# Substitutions in a nanobody modelled against an autotransporter β-barrel protein

Target sequence: APANVANLQADTLSARQDAVRLSENDKGGVWIQYFGGKQKHTTAGNASYDLDVNGVMLGGDTRFMTEDGSWLAGVEMSSAKGDMTTMQSKGDTEGYSFHAYLSRQYN

Starting nanobody sequence: DVQLVESGGGLVQPGGSLRLSCAASGRTSTAPVMGWFRQAPGKAREFVVAITKDGLSIDAVSLEGRFTISRDNAKNTVYLQINSLRPEDTAVYYCASYKNGPNIRLDRVESVEYWGQGTLVTVSS

Folding the sequences together gives this model.
């Protein structure tokens, strides 16, 4: 369950980086992105659980151009809450993240 | 039936502090994200800070942490604490209620659905 929340956080950051990267005129900025959803997971041995994740990520970045592409530099922070239910139990988890990022795009 | 009403502006000396308030009514009282922008004479309106309903906030890096936003959901009011005021902080300060959506460019005026009328802050020598 914590790994699934971390994967959603990473996917959200990757989606932000892709959105800036794919737009020729985007210089970055201050952004917010909500993420989450309901997931069903089955483990080995046929055990299963439901995971309901709700989260928000805030960040700021800037893009600067070079002769052969661009760089994107930024930071993000996020808060997420996951509620997990199995056939026999119910639990919840909370997670915060901070991530600095630097990515390179070539023409 | 939708209003954002700012108050608390005025004349202050450099190094001083000021607290602005923004009372929200109608749909703006439940907005997921609220914030502040400012507009100095002859300049474009610029992002200052934003806050979510759950209290998570982010500010413009150039403001060096001197601007702190808070939100009282019971009073439907957003506050802006401005510390260590400088003459370049002189501007009309606008409360903003952002459009709903799963991703929002917080530093873009196009992302704002409702604006207040503004309150003037003057920092004089």
């Amino acid at each position: 369950a914590p790994a699934n929340v971390a994967n959603l956080q990473a996917d959200t950051l990757s989606a932000r980086q892709d959105a800036v990267r794919l737009s020729e005129n985007d210089k970055g900025g201050v952004w917010i992105q909500y993420f989450g959803g309901k997931q069903k997971h089955t483990t080995a041995g046929n055990a299963s659980y439901d995971l309901d994740v709700n989260g928000v990520m805030l960040g700021g970045d800037t893009r600067f151009m070079t002769e052969d592409g661009s760089w994107l530099a930024g930071v993000e922070m996020s808060s997420a809450k996951g509620d997990m239910t199995t056939m026999q139990s119910k639990g919840d988890t909370e997670g915060y993240s901070f991530h600095a990022y630097l990515s390179r795009q070539y023409n | 039936d939708v209003q954002l009403v700012e108050s608390g502006g005025g004349l202050v000396q450099p190094g001083g502090s000021l607290r602005l308030s923004c009372a929200a009514s109608g749909r703006t009282s439940t907005a997921p994200v609220m914030g502040w922008f400012r507009q100095a004479p002859g300049k474009a309106r610029e992002f200052v800070v934003a806050i979510t309903k759950d209290g998570l906030s982010i500010d413009a890096v150039s403001l060096e942490g001197r601007f702190t936003i808070s939100r009282d959901n019971a009073k439907n009011t957003v506050y802006l604490q401005i510390n260590s005021l400088r003459p370049e902080d002189t501007a009309v300060y606008y409360c903003a209620s952002y459009k709903n959506g799963p991703n929002i460019r917080l530093d873009r005026v196009e992302s704002v659905e409702y604006w207040g009328q503004g309150t003037l802050v003057t920092v004089s020598s």

The target is an autotransporter outer membrane β-barrel domain-containing protein from Enterobacteriaceae, and the sequence may represent one domain of it. The site centres on its strand from Gly29 to Tyr34, with strand residues Leu58 and Gly59, loop residue Asp26 and helical Arg16 nearby. The nanobody's CDR3 pairs with the first strand through backbone hydrogen bonds. Its CDR2 residues Leu56 and Ile58 and framework Phe47 add nonpolar contacts.

Residues are numbered sequentially along each chain, not by an antibody scheme. All structures and effects on binding are a prediction model's estimates, and none has been measured. Each step alters the nanobody and is compared with the current lead, initially the starting design.

## Step 1: Ile58→Gly

Ile58→Gly in CDR2 gives a large predicted loss. The isoleucine rests against target Val30 and Gly59, whereas the glycine variant cannot be placed reliably on the target. Removing the side chain probably uncovers a nonpolar patch and also loosens the binder's backbone. Ile58 stays.

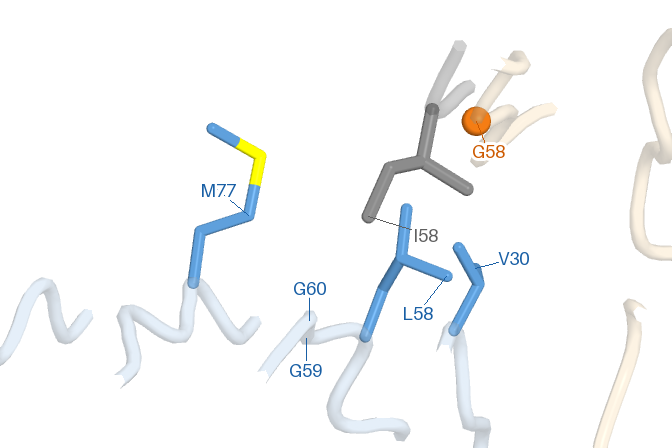
Ile58→Gly near target Val30, Leu58 and Gly59, with the old side chain in gray, the new in orange and target residues in blue. Only one of the repeated predictions is pictured each time, with dashes for its possible hydrogen bonds; the description keeps to bonds found in a majority of the models.

## Step 2: Leu106→Ala + Asp107→Val

Leu106→Ala + Asp107→Val in CDR3 is predicted to be severely damaging. Leu106 pairs its backbone with target Val30 and contacts Val30, Trp31 and Ile32. Asp107 lies against target Gly29 and Val30 and hydrogen-bonds to the Val30 backbone. The variant, which has no dependable binding mode, gives up both nonpolar bulk and a polar group, so neither substitution can be singled out. Both are discarded.

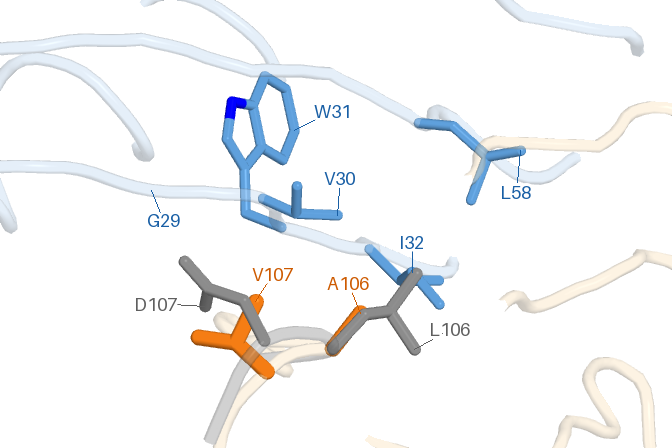
Leu106→Ala + Asp107→Val beside target Gly29, Val30, Trp31 and Ile32.

## Step 3: Ile104→Leu

Ile104→Leu in CDR3 brings a predicted gain and becomes the current lead. Both residues form a backbone hydrogen bond with target Ile32 and lie against it, so the contacts do not explain the difference. Leucine branches farther from the backbone and may simply fit more comfortably.

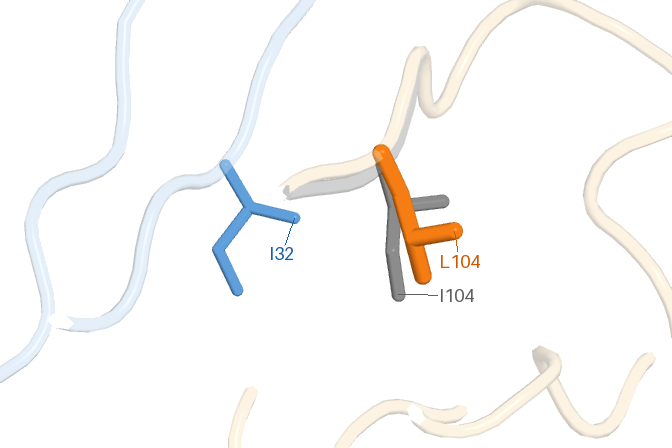
Ile104→Leu next to target Ile32.

## Step 4: Pro32→Lys

Pro32→Lys in CDR1 is expected to help. Proline only grazes target Tyr34, while lysine makes fuller contact, plausibly through its long aliphatic stem. Release from proline's backbone constraint could also contribute. Lys32 is carried forward.

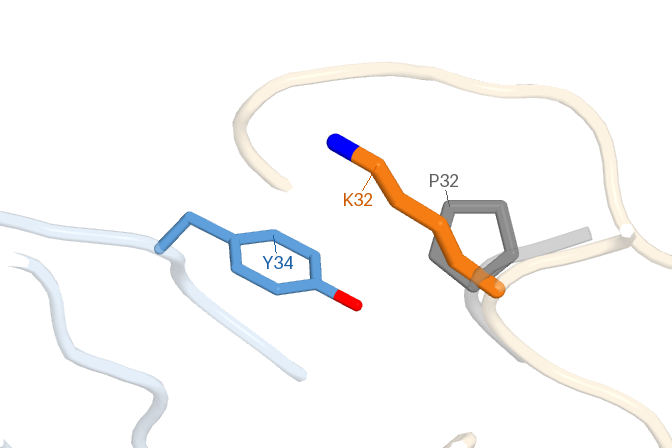
Pro32→Lys next to target Tyr34.

## Step 5: Ser57→Asp

A large predicted loss follows Ser57→Asp in CDR2. Serine has only marginal contact with target Leu58 and Met77, yet the variant's position on the target becomes uncertain. A larger, charged group may be hard to accommodate between the binder's contact residues Leu56 and Ile58. Ser57 is retained.

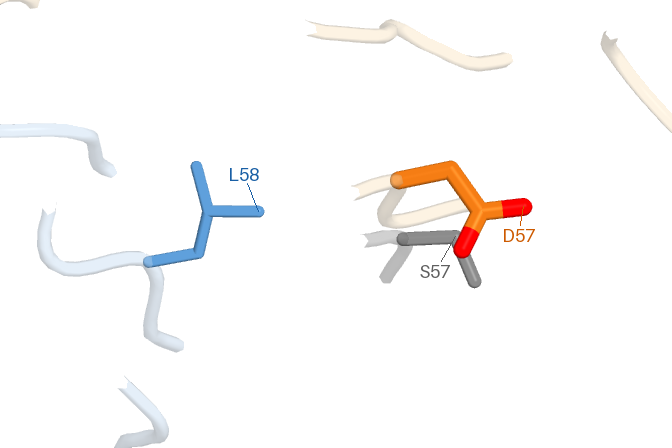
Ser57→Asp near target Leu58.

## Step 6: Asp107→Leu

Asp107→Leu is expected to hurt badly and is dropped. Leucine is broadly similar to aspartate in shape, but its side chain cannot hydrogen-bond to the backbone of target Val30. No well-defined complex emerges, suggesting that nonpolar contact with target Gly29 and Val30 cannot replace the polar interaction.

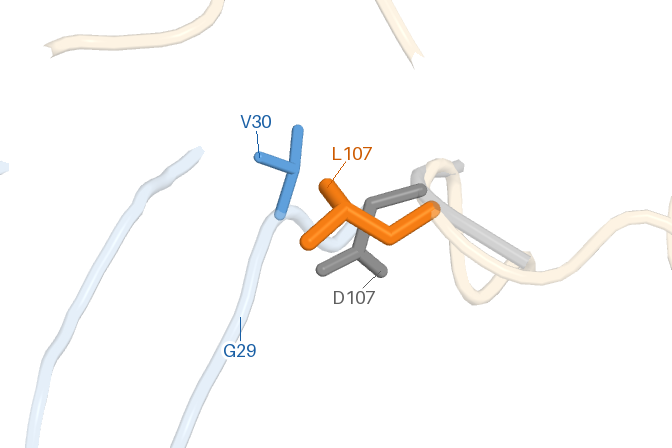
Asp107→Leu near target Gly29 and Val30, with the variant overlaid on the earlier design's pose.

## Step 7: Leu106→Phe

Leu106→Phe is predicted to be strongly damaging. Leucine fits against target Val30, Trp31 and Ile32, but the phenylalanine variant has no trustworthy placement. Both side chains are hydrophobic, so shape is the likely problem: a wide, rigid ring may disturb the strand pairing. The lead keeps Leu106.

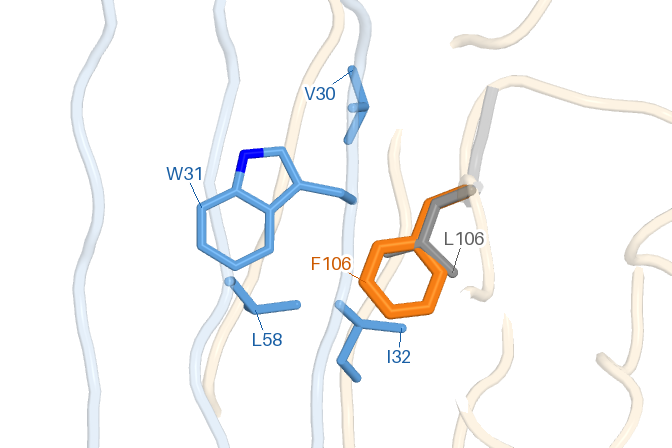
Leu106→Phe near target Val30, Trp31, Ile32 and Leu58, with the variant overlaid on the earlier design's pose.

## Step 8: Asp107→Tyr

Asp107→Tyr produces a large predicted loss and is not adopted. Aspartate sits close against target Gly29 and Val30, and with tyrosine the docking is unresolved. Tyrosine can hydrogen-bond, but its hydroxyl probably lies too far out to reach the backbone site that aspartate uses.

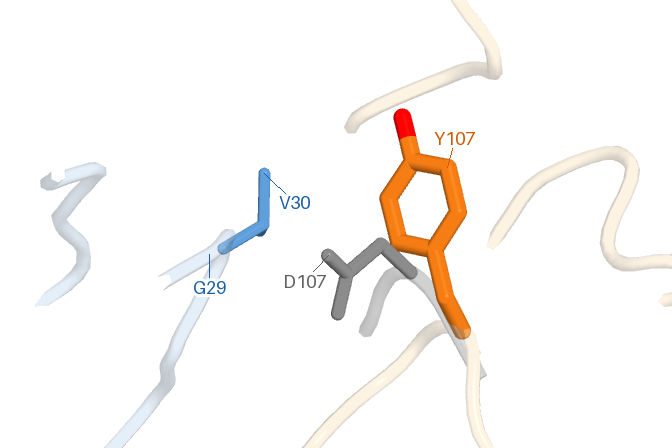
Asp107→Tyr beside target Gly29 and Val30.

## Step 9: Ser57→Ile + Asp107→Tyr

Ser57→Ile + Asp107→Tyr is expected to hurt severely, and the lead is unchanged. A nonpolar residue now replaces the serine near target Leu58 and Met77, and the aspartate that bonds to target Val30 is gone. No reliable arrangement results. Because Tyr107 alone has this effect, the step shows only that Ile57 does not rescue it.

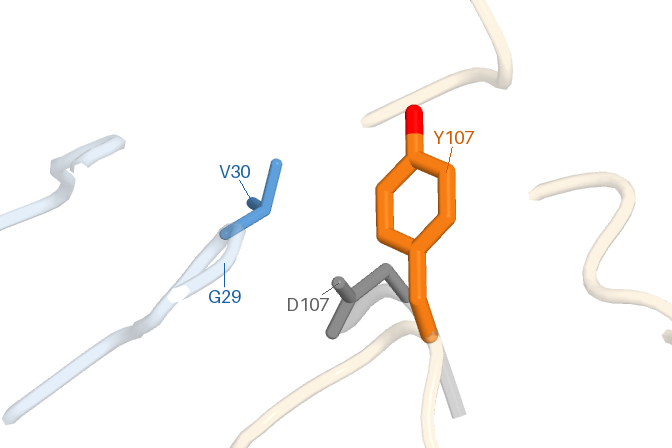
The Asp107→Tyr substitution of this pair, beside target Gly29 and Val30.

## Step 10: Arg105→Tyr

Arg105→Tyr in CDR3 is predicted to be advantageous. Arginine forms a salt bridge with target Asp26 but also brings its positive charge close to target Arg16. Tyrosine hydrogen-bonds to both and spreads its contacts across target Arg16, Asp26, Gly28, Gly29 and Trp31. Binder Arg108 also gains a hydrogen bond to the backbone of target Gly28.

A neutral, polar ring appears to suit this mixed-charge surface, engaging both charged residues without repulsion. This variant becomes the current lead.

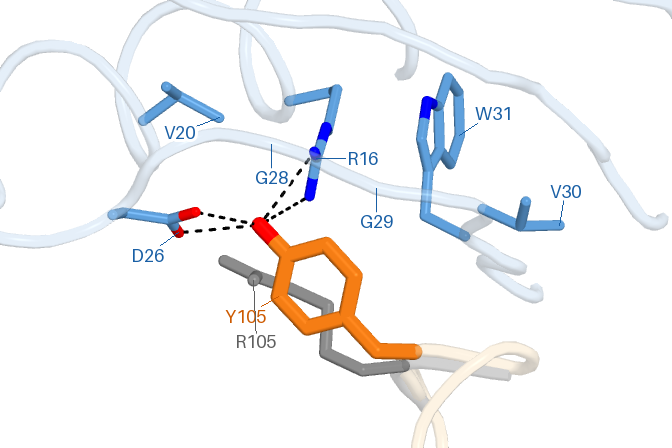
Arg105→Tyr among target Arg16, Asp26, Gly28, Gly29 and Trp31.

## Step 11: Arg108→Ser

With Arg108→Ser in CDR3, the predicted loss is large. Arginine hydrogen-bonds to the backbone of target Gly28, whereas serine makes no consistent contact with the target. The short side chain presumably cannot span the gap, leaving this end of the paired segment less secure. Arg108 remains.

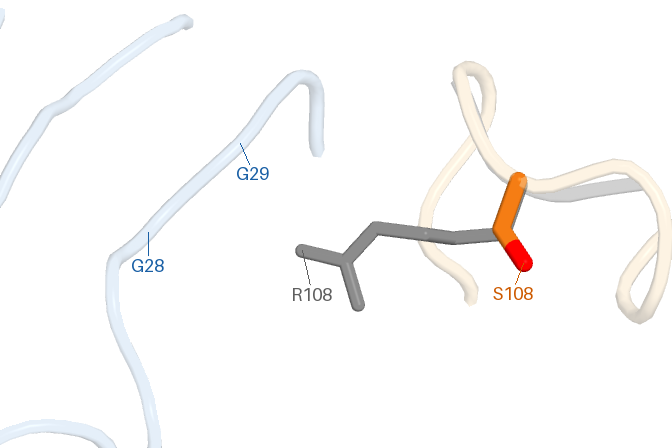
Arg108→Ser near target Gly28 and Gly29.

## Step 12: Ser57→Pro

Ser57→Pro is predicted to be highly damaging and is set aside. The variant has no convincing binding geometry, which serine's faint contacts with target Leu58 and Met77 do little to explain. Proline restricts the backbone and removes its amide hydrogen. Together with the aspartate result, this suggests that serine supports the local shape of CDR2.

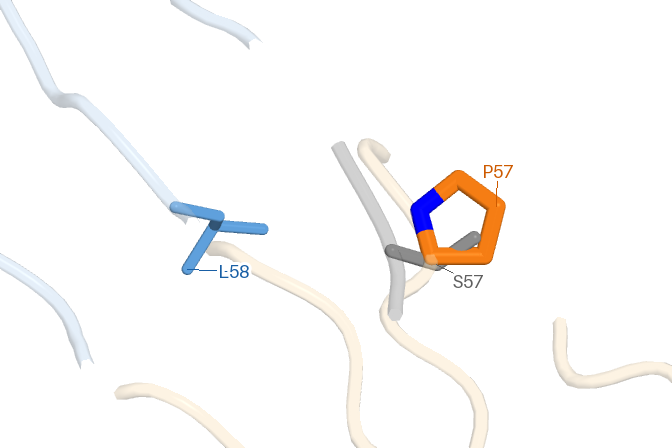
Ser57→Pro near target Leu58, with the variant overlaid on the earlier design's pose.

## Step 13: Lys32→His

Lys32→His is predicted to be tolerated, with essentially no change. Histidine only brushes target Tyr34, much as the original proline does, yet it matches lysine. The benefit in step 4 may therefore owe more to replacing proline than to closer contact. The lead keeps Lys32.

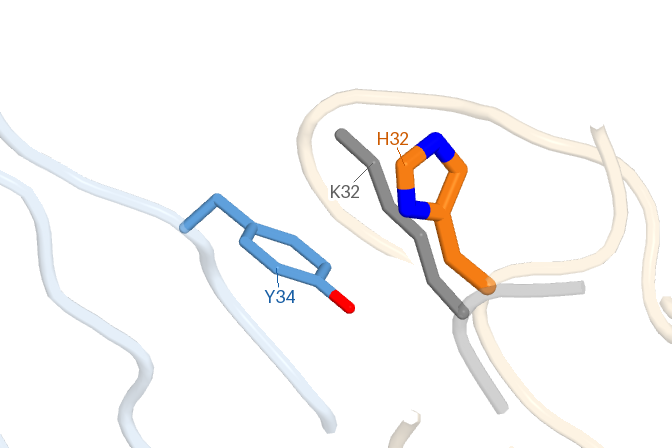
Lys32→His next to target Tyr34.

## Step 14: Asp107→Asn

Asp107→Asn carries a large predicted loss. Asparagine nearly matches aspartate in size and could in principle hydrogen-bond to the backbone of target Val30, but the variant finds no well-supported position. With the leucine and tyrosine results, this points to a need for the compact, charged carboxylate, a stronger acceptor than an amide. Asp107 is kept.

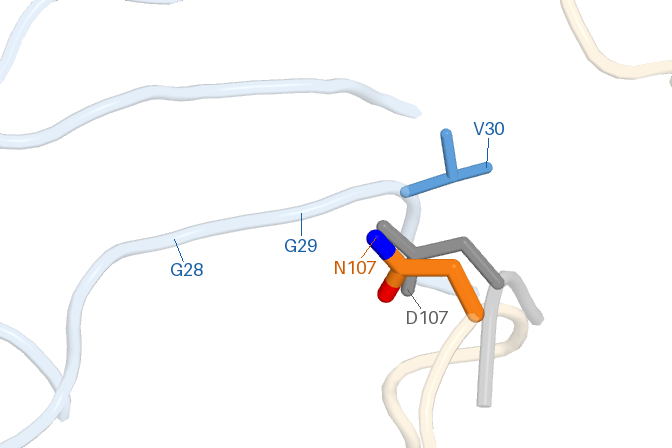
Asp107→Asn beside target Gly28, Gly29 and Val30.

## Step 15: Tyr105→His

Tyr105→His is expected to hurt. Histidine keeps the hydrogen bond to target Arg16 and contact with Arg16 and Gly29, but loses tyrosine's interactions with target Asp26, Gly28 and Trp31. Binder Arg108 gains a salt bridge with target Asp26, which apparently does not compensate. The smaller ring seems to cover too little of this surface, and Tyr105 stays.

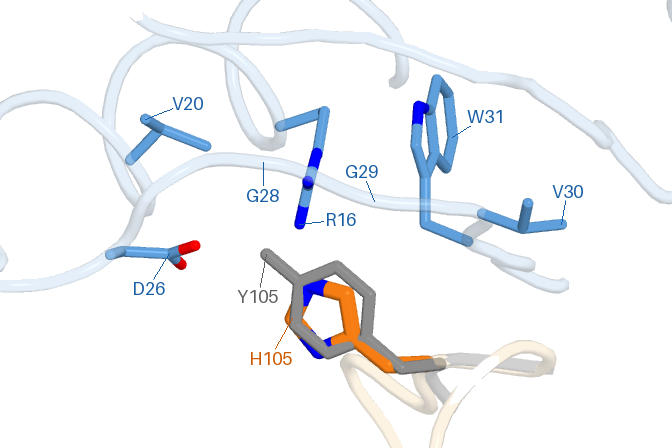
Tyr105→His among target Arg16, Asp26, Gly28, Gly29 and Trp31.

## Step 16: Lys32→Met

For Lys32→Met, the predicted effect is neutral. Methionine lies against target Tyr34 as lysine does, so a positive charge appears unnecessary here. Lysine, histidine and methionine perform alike, consistent with a permissive position once proline is gone. Lys32 remains in the current lead.

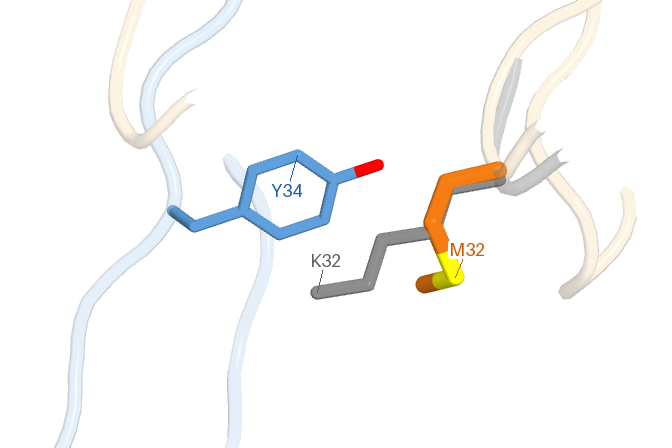
Lys32→Met next to target Tyr34.

## Step 17: Asn103→Gln

Asn103→Gln in CDR3 is expected neither to help nor to hurt. Both amide side chains contact target Gln33, and the extra methylene adds no new partner. The position seems to accept either length, and Asn103 is retained.

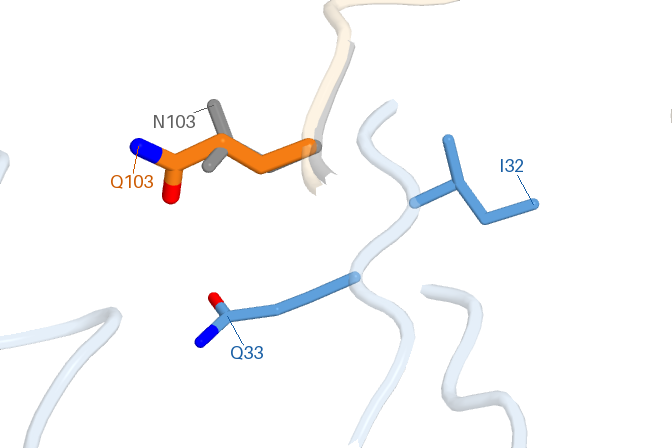
Asn103→Gln near target Ile32 and Gln33.

## Step 18: Leu106→Val

Leu106→Val leads to a large predicted loss. Valine preserves leucine's backbone hydrogen bond with target Val30 and its contacts with Val30 and Ile32, so the local partners alone do not account for the result. Binder Thr52 shifts from target Leu58 to target Ile32, hinting that the interface resettles around the shorter side chain. Since phenylalanine also fares poorly, a close match of size and shape seems necessary. Leu106 stays.

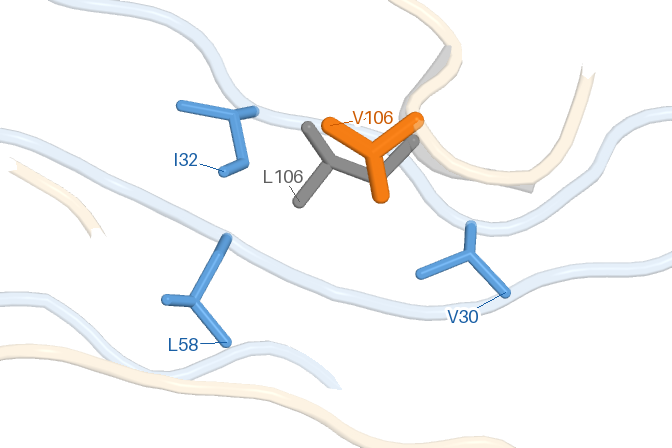
Leu106→Val near target Val30, Ile32 and Leu58.

## Step 19: Asp54→Glu + Gly101→Leu

Asp54→Glu + Gly101→Leu yields a predicted gain, and both substitutions are carried forward. In CDR2, Asp54 has no persistent target contact, while the longer glutamate reaches target Val56. In CDR3, Leu101 only skims target Tyr34, as glycine does, but neighbouring binder Pro102 gains a backbone hydrogen bond to target Gln33. Added reach in CDR2 or a less flexible CDR3 could be responsible, and neither substitution is tested alone.

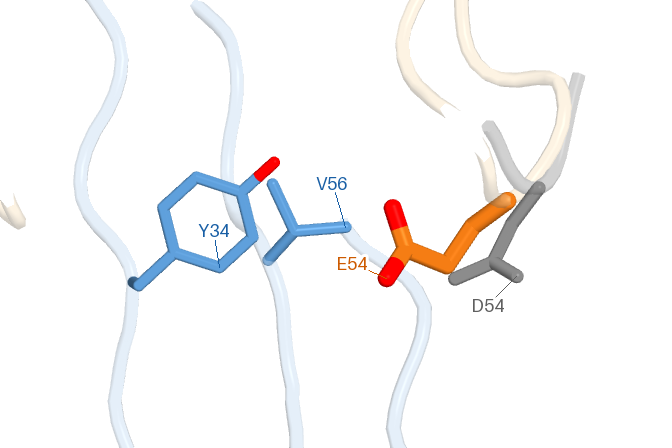
Asp54→Glu, with target Tyr34 and Val56 drawn.

## The final design

The best design overall is the lead from step 19, which carries Pro32→Lys + Asp54→Glu + Gly101→Leu + Ile104→Leu + Arg105→Tyr. It shows a large predicted gain over the starting design, and its interface is modelled with confidence.

Final nanobody sequence: DVQLVESGGGLVQPGGSLRLSCAASGRTSTAKVMGWFRQAPGKAREFVVAITKEGLSIDAVSLEGRFTISRDNAKNTVYLQINSLRPEDTAVYYCASYKNLPNLYLDRVESVEYWGQGTLVTVSS

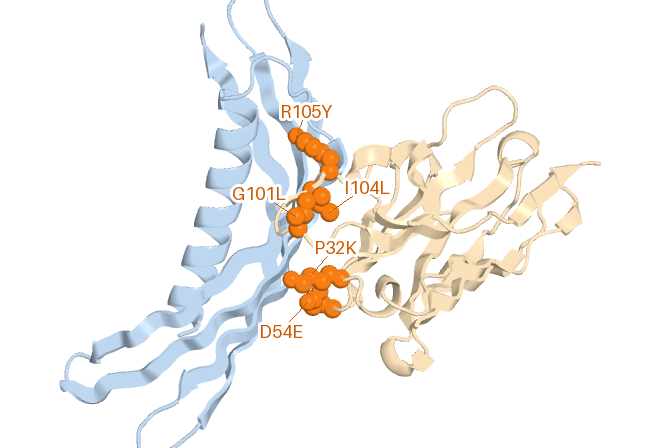
The whole final complex, with the target in pale blue, the binder in pale orange and side chains that differ from the start as orange spheres.

## What the predictions favor at this site

The predictions favor a CDR3 that runs along the target strand, with binder Pro102, Leu104 and Leu106 pairing their backbones with target Tyr34, Ile32 and Val30. Leucine is preferred to isoleucine at binder position 104, and strongly to valine or phenylalanine at 106. Position 105 suits tyrosine, which bridges target Arg16 and Asp26. Position 107 calls for aspartate, and 108 for arginine's long reach to the target Gly28 backbone.

Beside the strand, binder Phe47, Thr52, Leu56 and Ile58 cover a largely nonpolar patch around target Val30 and Leu58. Binder Ser57 is worth keeping despite its faint contacts. There is more latitude at binder position 32, which accepts lysine, histidine or methionine, and at 103, which accepts either amide. Glu54 and Leu101 are supported only as a pair.

The predictions argue most strongly against replacing binder Asp107, even with asparagine, resizing Leu106, truncating Ile58 or Arg108, and placing aspartate or proline at 57. Less severely, they disfavor proline at 32 and, at 105, either a smaller ring or a positive charge beside target Arg16.